# Shaping an antibody interface against a DUF2250 protein

A leucine sits on a helix of the target, a DUF2250 domain-containing protein from Nanoarchaeota, offering a hydrophobic foothold among lysine and arginine side chains. Variants of an antibody Fv directed at this site were compared round by round, each against the parent, meaning the best design up to that point. All structures and binding effects described here came from computation, not from experiment.

Target sequence: MKDEEIKLLAKLLSTDPDYLKIMEHLKIANVDYIKNINKYTKIDIDKIQKIILELLDLKIVEEVHLKTVKRTTARLKKQFQVRMHHTYYRLTNLGKLVYRYLRDSK

Starting Fv: VH: QITLKESGPTLVKPTQTLTLTCTVSGFSLTSSGVNWIRQPPGKALEWLGVIFSNGYTDYNAAFMSRLTITKDNSKNQVVLTMNNMDPVDTATYYCARILDDSEFLFFDYWGQGTLVTVSS VL: DIQMTQSPSSLSASVGDRVTITCKASQDIAQILAWYQQKPGKAPKLLIYDARTRHTGVPDRFSGSGYGTDFTFTISSLQPEDIATYFCQQALEYPATFGQGTKLEIK

The predicted pose of the binder on its target:
């Protein structure tokens, strides 16, 4: 990861303080899902979804994939539904470096 | 004047639960996170976990099933609880402060350490 | 987990010598690396963080460099009080991980 790439990404994300707010929350929480990010940041869910998609595209954030749930019979379908109900996100290593640069540039 | 000091038992038997207390001074637990790190005799340091200023915890996956870190901000105390101790857990246990409560775990001040021996 | 490998494992040098210790990370950690000094029976002391930034009160003879996977720690002119074990630590990714250490002795 190169310093010039980190600086460029930080400059791009400095245009809206909500990028930093979401990244800061993910740094503190380590991993979180959109509804919980909304609870702590008070940013609209629709805006968080848009920002997360942008951060995924920039490789600043990644999805945390849960282990594959075992296939179940029909009589266990309720257990299948309970095993997954949220998609979790975390900062990548690049994301942590960009977050620090963006925070320190304020 | 920033100090950290570990206290607790120095000898535990296998299968027992270890409880260590880190008492801090010269800074607030609401401003800085505190880590537990151990050093087995003659071996490299091992990071065990952290409790951040806001109360969030992270643990080394190798220990997370038997490790709990808690704190009491008003008492300036951070507590390590480690279940099911084994002789391989014999080590000097340190608590250490995070430099500037940073997202990156650089340890700027350490306690003197306490040797915990796990033996029958 | 990111493995940190130090070289050499031990080193003997004379007062006034330039001492160099290297540390290699198993993956890119940018500059998120610290160097510590640990004297026998004592807690580690932070010397360098972010690969090259000296912590408060650390003498100028201690320096660090590197970016990515390869890092170097240097004592420009060895002093008698520098007898210790030195080790690196990466802080980019959990768990924080430490090198095995380099034991430095005076001839």
């Amino acid at each position: 990861m190169k310093d010039e790439e980190i600086k460029l990404l930080a400059k791009l994300l400095s245009t809206d303080p909500d990028y930093l707010k979401i990244m800061e929350h993910l740094k503190i929480a380590n991993v979180d899902y959109i509804k919980n990010i909304n609870k702590y940041t008070k940013i609209d869910i629709d805006k968080i979804q848009k920002i997360i998609l942008e951060l995924l595209d920039l490789k600043i954030v990644e999805e945390v994939h849960l282990k594959t749930v075992k296939r179940t019979t029909a009589r266990l379908k309720k257990q299948f539904q309970v095993r997954m109900h949220h998609t979790y996100y975390r900062l990548t290593n690049l994301g942590k470096l960009v977050y620090r640069y963006l925070r320190d540039s304020k | 004047q920033i100090t950290l000091k570990e206290s607790g038992p120095t000898l535990v038997k296998p299968t027992q639960t270890l409880t260590l207390t880190c008492t801090v001074s010269g800074f607030s637990l609401t401003s800085s996170g505190v880590n537990w790190i151990r050093q087995p005799p003659g071996k490299a340091l091992e990071w065990l976990g952290v409790i951040f200023s806001n109360g969030y915890t992270d643990y080394n996956a190798a220990f997370m099933s038997r490790l709990t870190i808690t704190k009491d901000n008003s008492k300036n105390q951070v507590v390590l609880t480690m279940n099911n101790m084994d002789p391989v857990d014999t080590a000097t246990y340190y608590c250490a402060r995070i430099l500037d409560d940073s997202e990156f775990l650089f340890f700027d001040y350490w306690g003197q350490g306490t040797l915990v021996t796990v033996s029958s | 987990d990111i493995q940190m490998t130090q070289s050499p494992s031990s080193l003997s040098a004379s007062v006034g010598d330039r001492v160099t210790i290297t540390c290699k990370a198993s993956q890119d950690i940018a500059q998120i690396l610290a160097w510590y000094q640990q004297k026998p029976g004592k807690a580690p002391k932070l010397l360098i963080y972010d690969a090259r930034t000296r912590h408060t009160g650390v003498p100028d003879r201690f320096s660090g460099s590197g970016y990515g996977t390869d890092f170097t720690f240097t004592i420009s002119s060895l002093q008698p009080e520098d007898i210790a074990t030195y080790f690196c630590q990466q802080a980019l990714e959990y768990p924080a991980t430490f090198g095995q250490g380099t034991k430095l002795e005076i001839k």

Residues are numbered sequentially along each chain, and antibody residues carry the prefix VH or VL.

In the starting model, that leucine, target L97, was surrounded by VH F104, VL A30, VL I32 and VL L92. Nearby, VH E103 formed a salt bridge with target R103, and VL D50 formed another with target R100.

## CDR-H2 and CDR-L1

Round 1 tested VH Y56A, removing a CDR-H2 aromatic ring that only grazed target A29. Predicted binding was reduced. The variant could not be placed reliably on the target, and the tyrosine's faint contact did little to explain the loss.

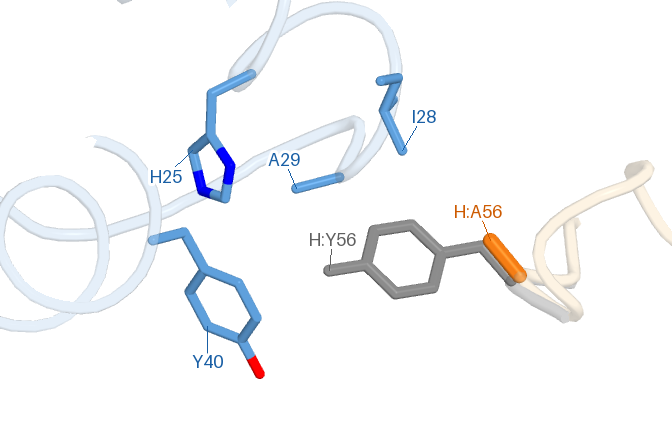
VH Y56A laid onto the parent's pose near target H25, I28, A29 and Y40, with the old side chain gray, the new one orange and target residues blue. These views use one predicted model apiece and draw its polar contacts as dashes; a bond that most other predictions lack is treated as absent in the text.

In round 2, VL D28I replaced a CDR-L1 aspartate that lay against target M1 and hydrogen-bonded to its backbone. The predicted effect was negative. No dependable model of the complex emerged, but an isoleucine side chain cannot form that hydrogen bond, which may account for the result.

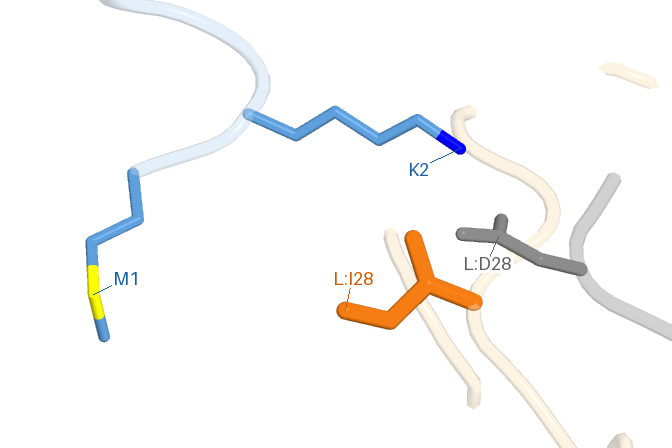
VL D28I beside target M1 and K2.

Round 3 introduced VL Q31W, where glutamine had lightly brushed target L97 and R100. This mutation was predicted to diminish binding, so the starting design remained the parent. The variant's position was too uncertain to assign contacts, leaving crowding by the large indole ring as only a possibility.

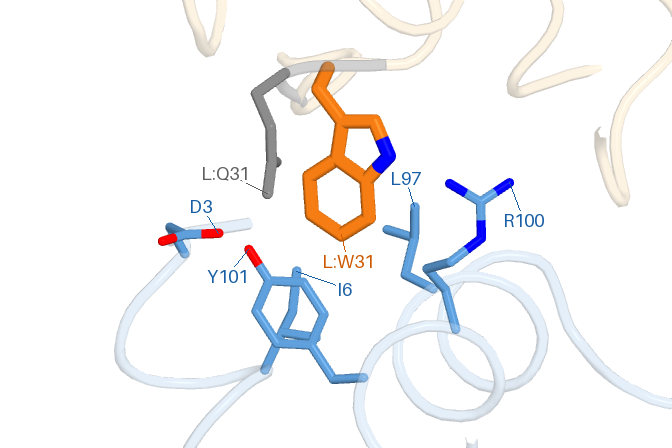
VL Q31W with target D3, I6, L97, R100 and Y101.

VH F52W, in round 4, enlarged a CDR-H2 aromatic residue that had no consistent contact with the target. Predicted binding improved, and the variant became the parent. The tryptophan rested against N30 in a target loop, although VL A30 lost its contact with target L97. The larger ring probably spanned a gap that phenylalanine had left open.

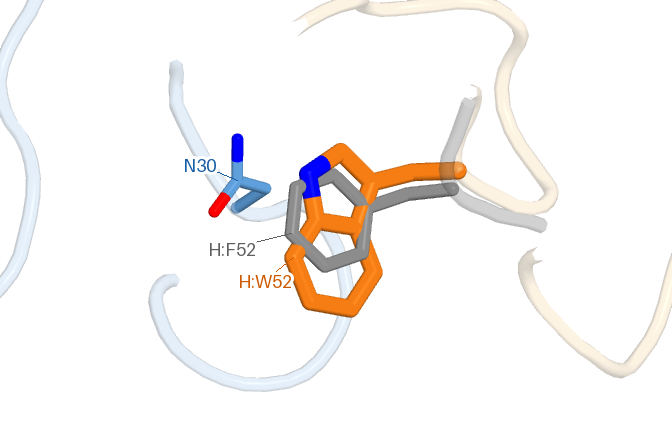
VH F52W near target N30, with the old binder laid onto the new pose.

## CDR-L3 and CDR-H3

Round 5 shortened a CDR-L3 side chain by one methylene with VL E93D. The glutamate had hydrogen-bonded to target N93 in the starting design but scarcely reached it in the current parent. The predicted effect was strongly positive, and the mutation was carried forward.

The aspartate both hydrogen-bonded to target N93 and nestled against it, suggesting that the shorter, less flexible chain held its carboxylate in a better place. Distant changes may also have contributed. VH N54 gained hydrogen bonds to target N30 and the target I28 backbone, and VH Y56 settled against target N30. Meanwhile, VH E103 lost its backbone hydrogen bond to target K96 and a salt bridge with target R100.

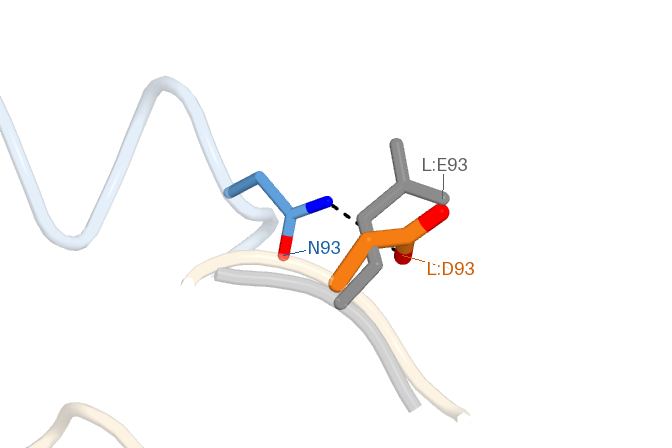
VL E93D beside target N93.

In round 6, VH D101L changed a CDR-H3 aspartate that engaged target K27 through both a salt bridge and a backbone hydrogen bond. Predicted binding was reduced. Leucine made only glancing contact with target K27 and R103, and VH N54 lost its bond to the target I28 backbone. A hydrocarbon side chain was probably a poor substitute for an acid beside these positive charges.

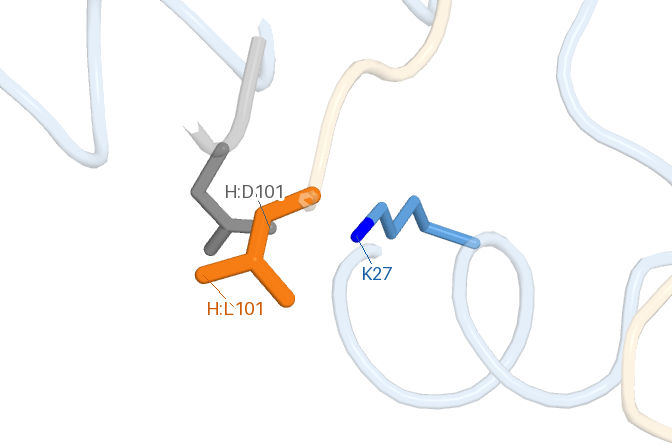
VH D101L beside target K27.

## CDR-H2 between a target loop and strand

Round 7 tried VH Y56D, at a tyrosine that now lay across target N30 and V31. The mutation was predicted to diminish binding sharply. Aspartate only skimmed target A29, N30 and V31, while VH W52 and VH N54 both lost contacts with target N30. The ring appeared to provide a broad packing surface and to help position its neighbors, tasks ill suited to a small charged group.

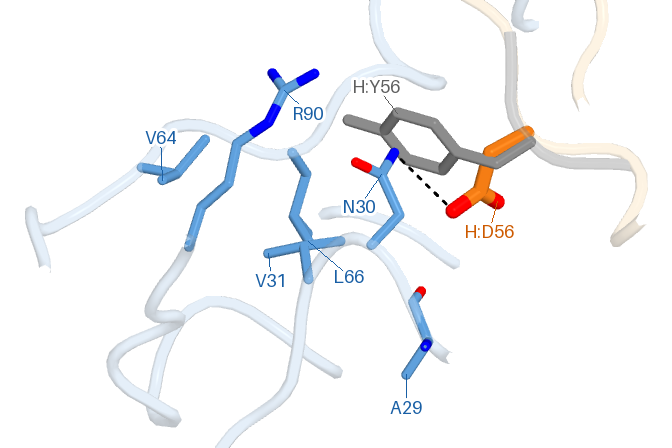
VH Y56D among target A29, N30, V31, V64, L66 and R90.

VH D58Y, in round 8, replaced an aspartate that formed a salt bridge with R90 on a target strand. Predicted binding was essentially unchanged, and the parent was retained. Tyrosine hardly met target R90, while VH E103 gained packing against target R100. The salt bridge may have been worth little overall, as is common when water competes for both charges.

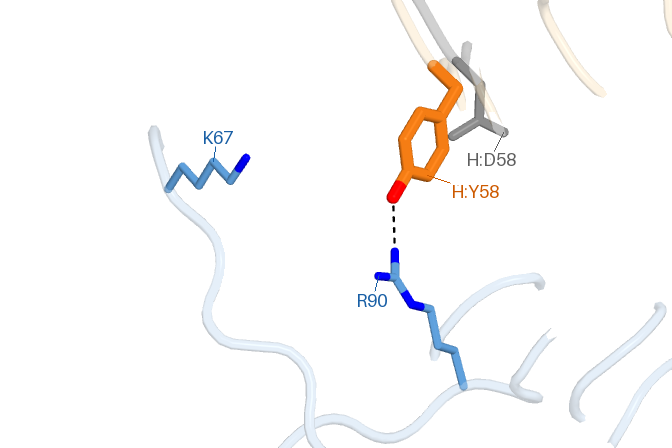
VH D58Y near target K67 and R90.

Round 9 used VH Y56Q to put a neutral, flexible side chain in place of the ring covering target N30 and V31. The predicted effect was negative. Glutamine kept the packing against target V31 but not target N30, which also lost its hydrogen bond with VH N54. Together with the alanine and aspartate results, this suggested that the position benefited from the breadth of an aromatic ring.

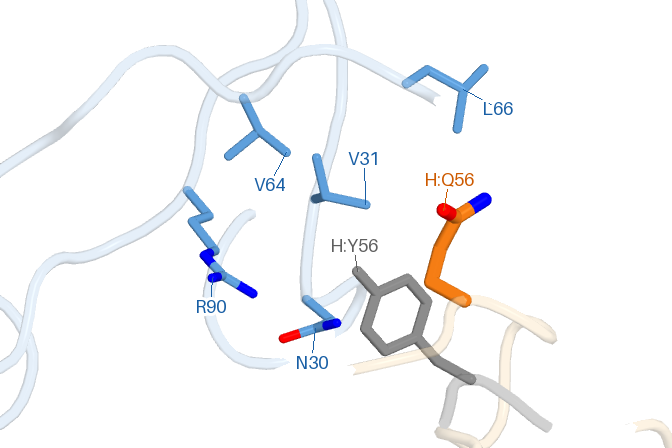
VH Y56Q with target N30, V31, V64, L66 and R90.

## The CDR-L1 and CDR-H2 flanks

In round 10, VL A30V added two methyl groups to an alanine that was by then back in contact with target L97. Predicted binding was greatly reduced. Valine still touched the leucine, but VL D28 lost its packing against target M1, and VH N54 lost its bonds to target I28 and N30.

New polar contacts, from VH E103 to target K96 and R100 and from VL Y67 to target D3, did not make up the difference. Such widespread changes suggested that a branched side chain in a tight space had shifted the whole Fv.

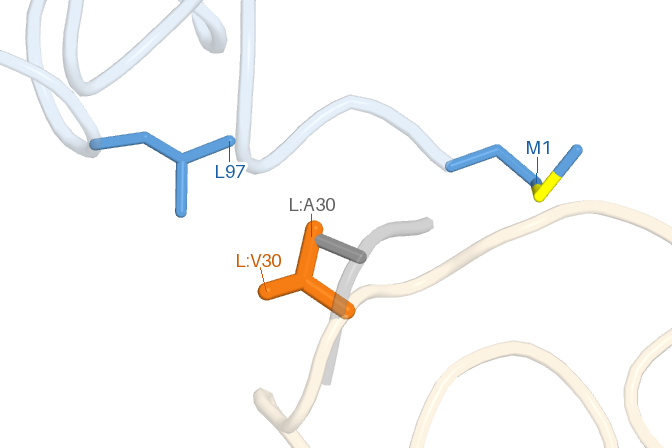
VL A30V with target M1 and L97.

Round 11 tested VH D58A, trimming away the carboxylate paired with target R90. The predicted effect was about neutral, so the parent kept its aspartate. Alanine had no lasting target contact, and the bond between VH N54 and target N30 disappeared. With two very different replacements tolerated, the salt bridge looked dispensable.

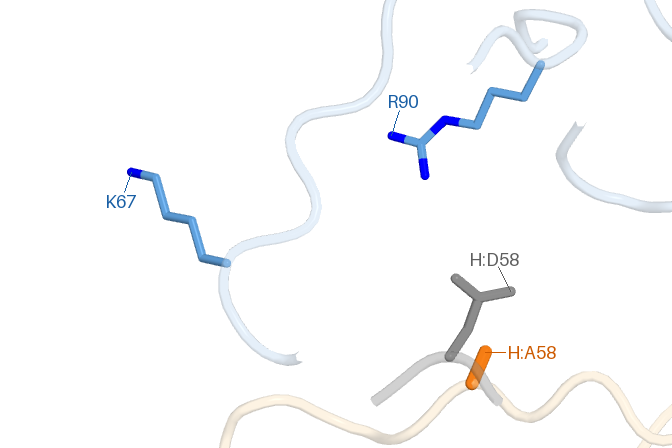
VH D58A near target K67 and R90.

VH W52L, in round 12, exchanged the indole resting on target N30 for a smaller aliphatic group. This was predicted to diminish binding. Leucine still reached target N30, but VH N54 lost its bond to that residue, VH D58 its salt bridge, and VH E103 its packing against target K96. Since phenylalanine had also ranked below tryptophan, the large, flat indole probably helped seat the surrounding interface.

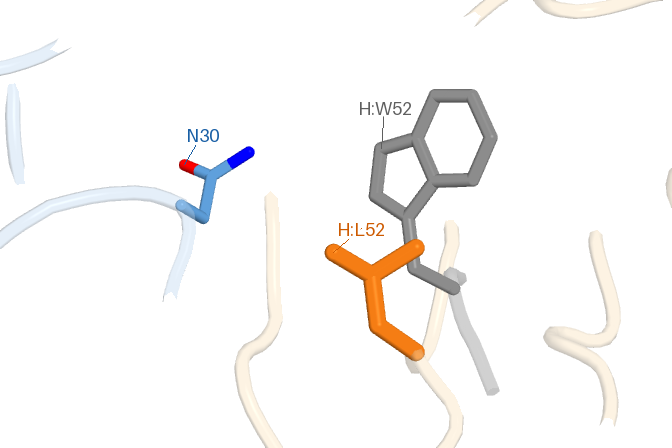
VH W52L beside target N30.

Round 13 made VL D28A, shortening the aspartate that packed against target M1 and bonded to its backbone. Predicted binding was reduced. Alanine kept only a trace of contact with target M1, VL Y67 no longer lay against target D3, and VH N54 lost its bonds to target I28 and N30. VH E103 gained a salt bridge with target R100, but this apparently could not replace an anchor at the target's N-terminus.

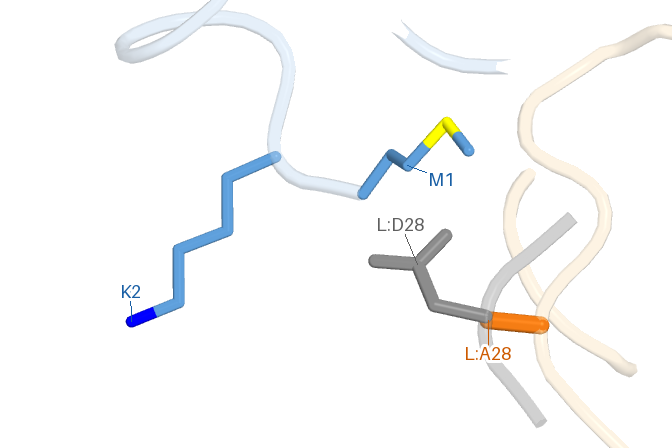
VL D28A next to target M1 and K2.

## The tip of CDR-H2

In round 14, VH N54D turned an amide into a carboxylate. The asparagine had hydrogen-bonded to target N30 and to the backbone of target I28 and A29. The predicted effect was strongly negative. Aspartate merely brushed target A29 and N30, and VL L92 lost a contact with target M1. Backbone carbonyls at the end of a helix favor hydrogen-bond donors, so a charged aspartate, which cannot donate, was probably repelled.

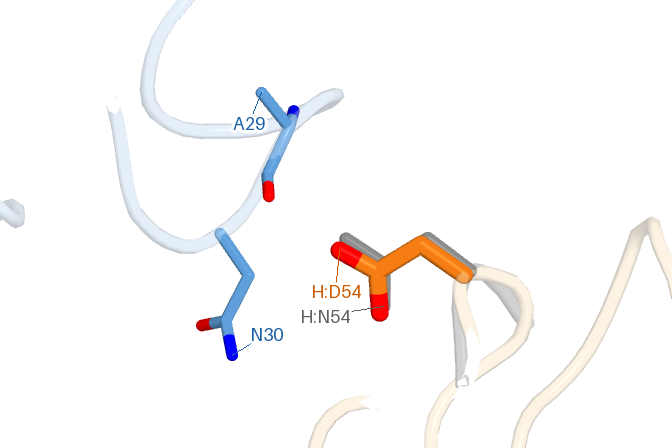
VH N54D near target A29 and N30, with the old binder laid onto the new pose.

Round 15 replaced the same asparagine, with its bonds to target I28, A29 and N30, through VH N54S. The mutation was predicted to boost binding and became part of the parent. Serine gave up the backbone bonds but packed against target A29 and kept a hydrogen bond to target N30. Elsewhere, VL Y94 gained one to target K96. A small, neutral side chain still able to donate a hydrogen bond may have allowed a closer fit.

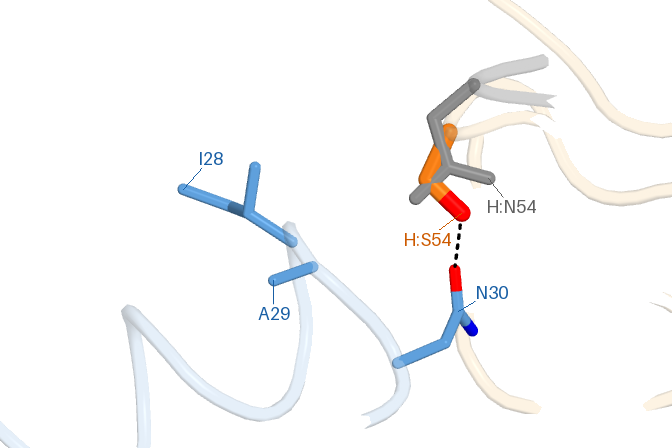
VH N54S with target I28, A29 and N30.

## The target's N-terminus and basic helix

VL D28V, in round 16, placed a branched hydrophobic residue where aspartate had held target M1 through packing and a bond to its backbone. Predicted binding was markedly reduced. Valine found no stable target contact, although VH E103 gained a salt bridge with target R100. Like isoleucine and alanine, valine lacks a side-chain hydrogen-bond acceptor, the likely shortcoming of all three.

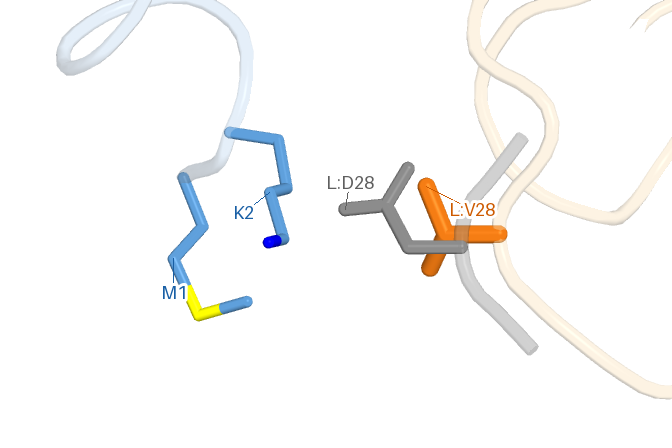
VL D28V near target M1 and K2.

Round 17 introduced VH S102Y at a CDR-H3 serine that lay just within reach of target K27. The predicted effect was large and negative. Tyrosine leaned against target R100, but VH S54 lost its contacts with target A29 and N30, and VH Y56 came away from target N30. Making room for the ring seemed to pull CDR-H2 off its site.

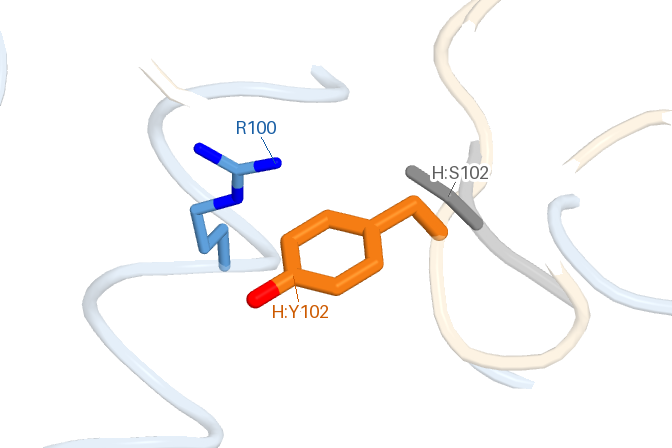
VH S102Y beside target R100.

## The whole interface

The best design was the parent established in round 15, carrying VH F52W, VH N54S and VL E93D. Its predicted binding was greatly improved over the start, and its interface was modelled with confidence.

Final Fv: VH: QITLKESGPTLVKPTQTLTLTCTVSGFSLTSSGVNWIRQPPGKALEWLGVIWSSGYTDYNAAFMSRLTITKDNSKNQVVLTMNNMDPVDTATYYCARILDDSEFLFFDYWGQGTLVTVSS VL: DIQMTQSPSSLSASVGDRVTITCKASQDIAQILAWYQQKPGKAPKLLIYDARTRHTGVPDRFSGSGYGTDFTFTISSLQPEDIATYFCQQALDYPATFGQGTKLEIK

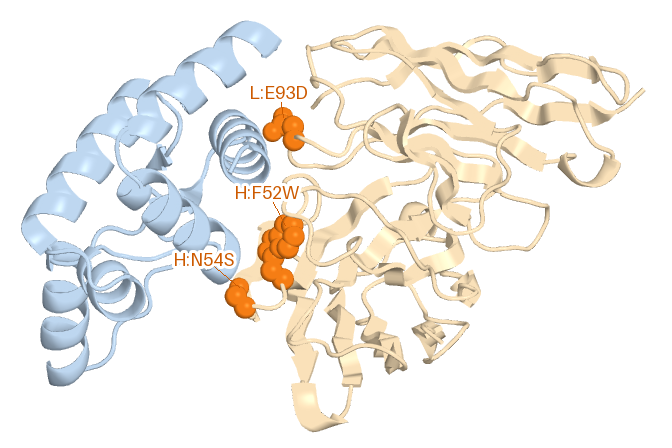
The final complex, with the target pale blue, the binder pale orange and the side chains that differ from the start shown as orange spheres.

Around target L97, the predictions favored a close hydrophobic fit from VH F104, VL I32, VL L92 and a small VL A30. Acidic residues met the surrounding positive charges, pairing VH D101 with target K27, VH E103 with target R103 and VL D50 with target R100. Of these antibody positions, only VL A30 and VH D101 were varied, so the case for the others rested on modelled contacts alone.

Along target A29, N30 and V31, the favored arrangement was two broad aromatic residues, VH W52 and VH Y56, flanking the small, neutral VH S54. On the light chain, the predictions preferred short hydrogen-bond acceptors, with VL D28 at the target M1 backbone and VL D93 at target N93. VH D58 tolerated both replacements tried, despite its salt bridge.

The predictions argued against negative charge at VH positions 54 and 56, smaller side chains at VH positions 52 and 56, and hydrophobic replacements for VL D28 or VH D101. They also disfavored the added bulk tried at VL A30, VL Q31 and VH S102. Overall, they favored an Fv that could surround the target's leucine while keeping CDR-H2 seated against the loop at target N30.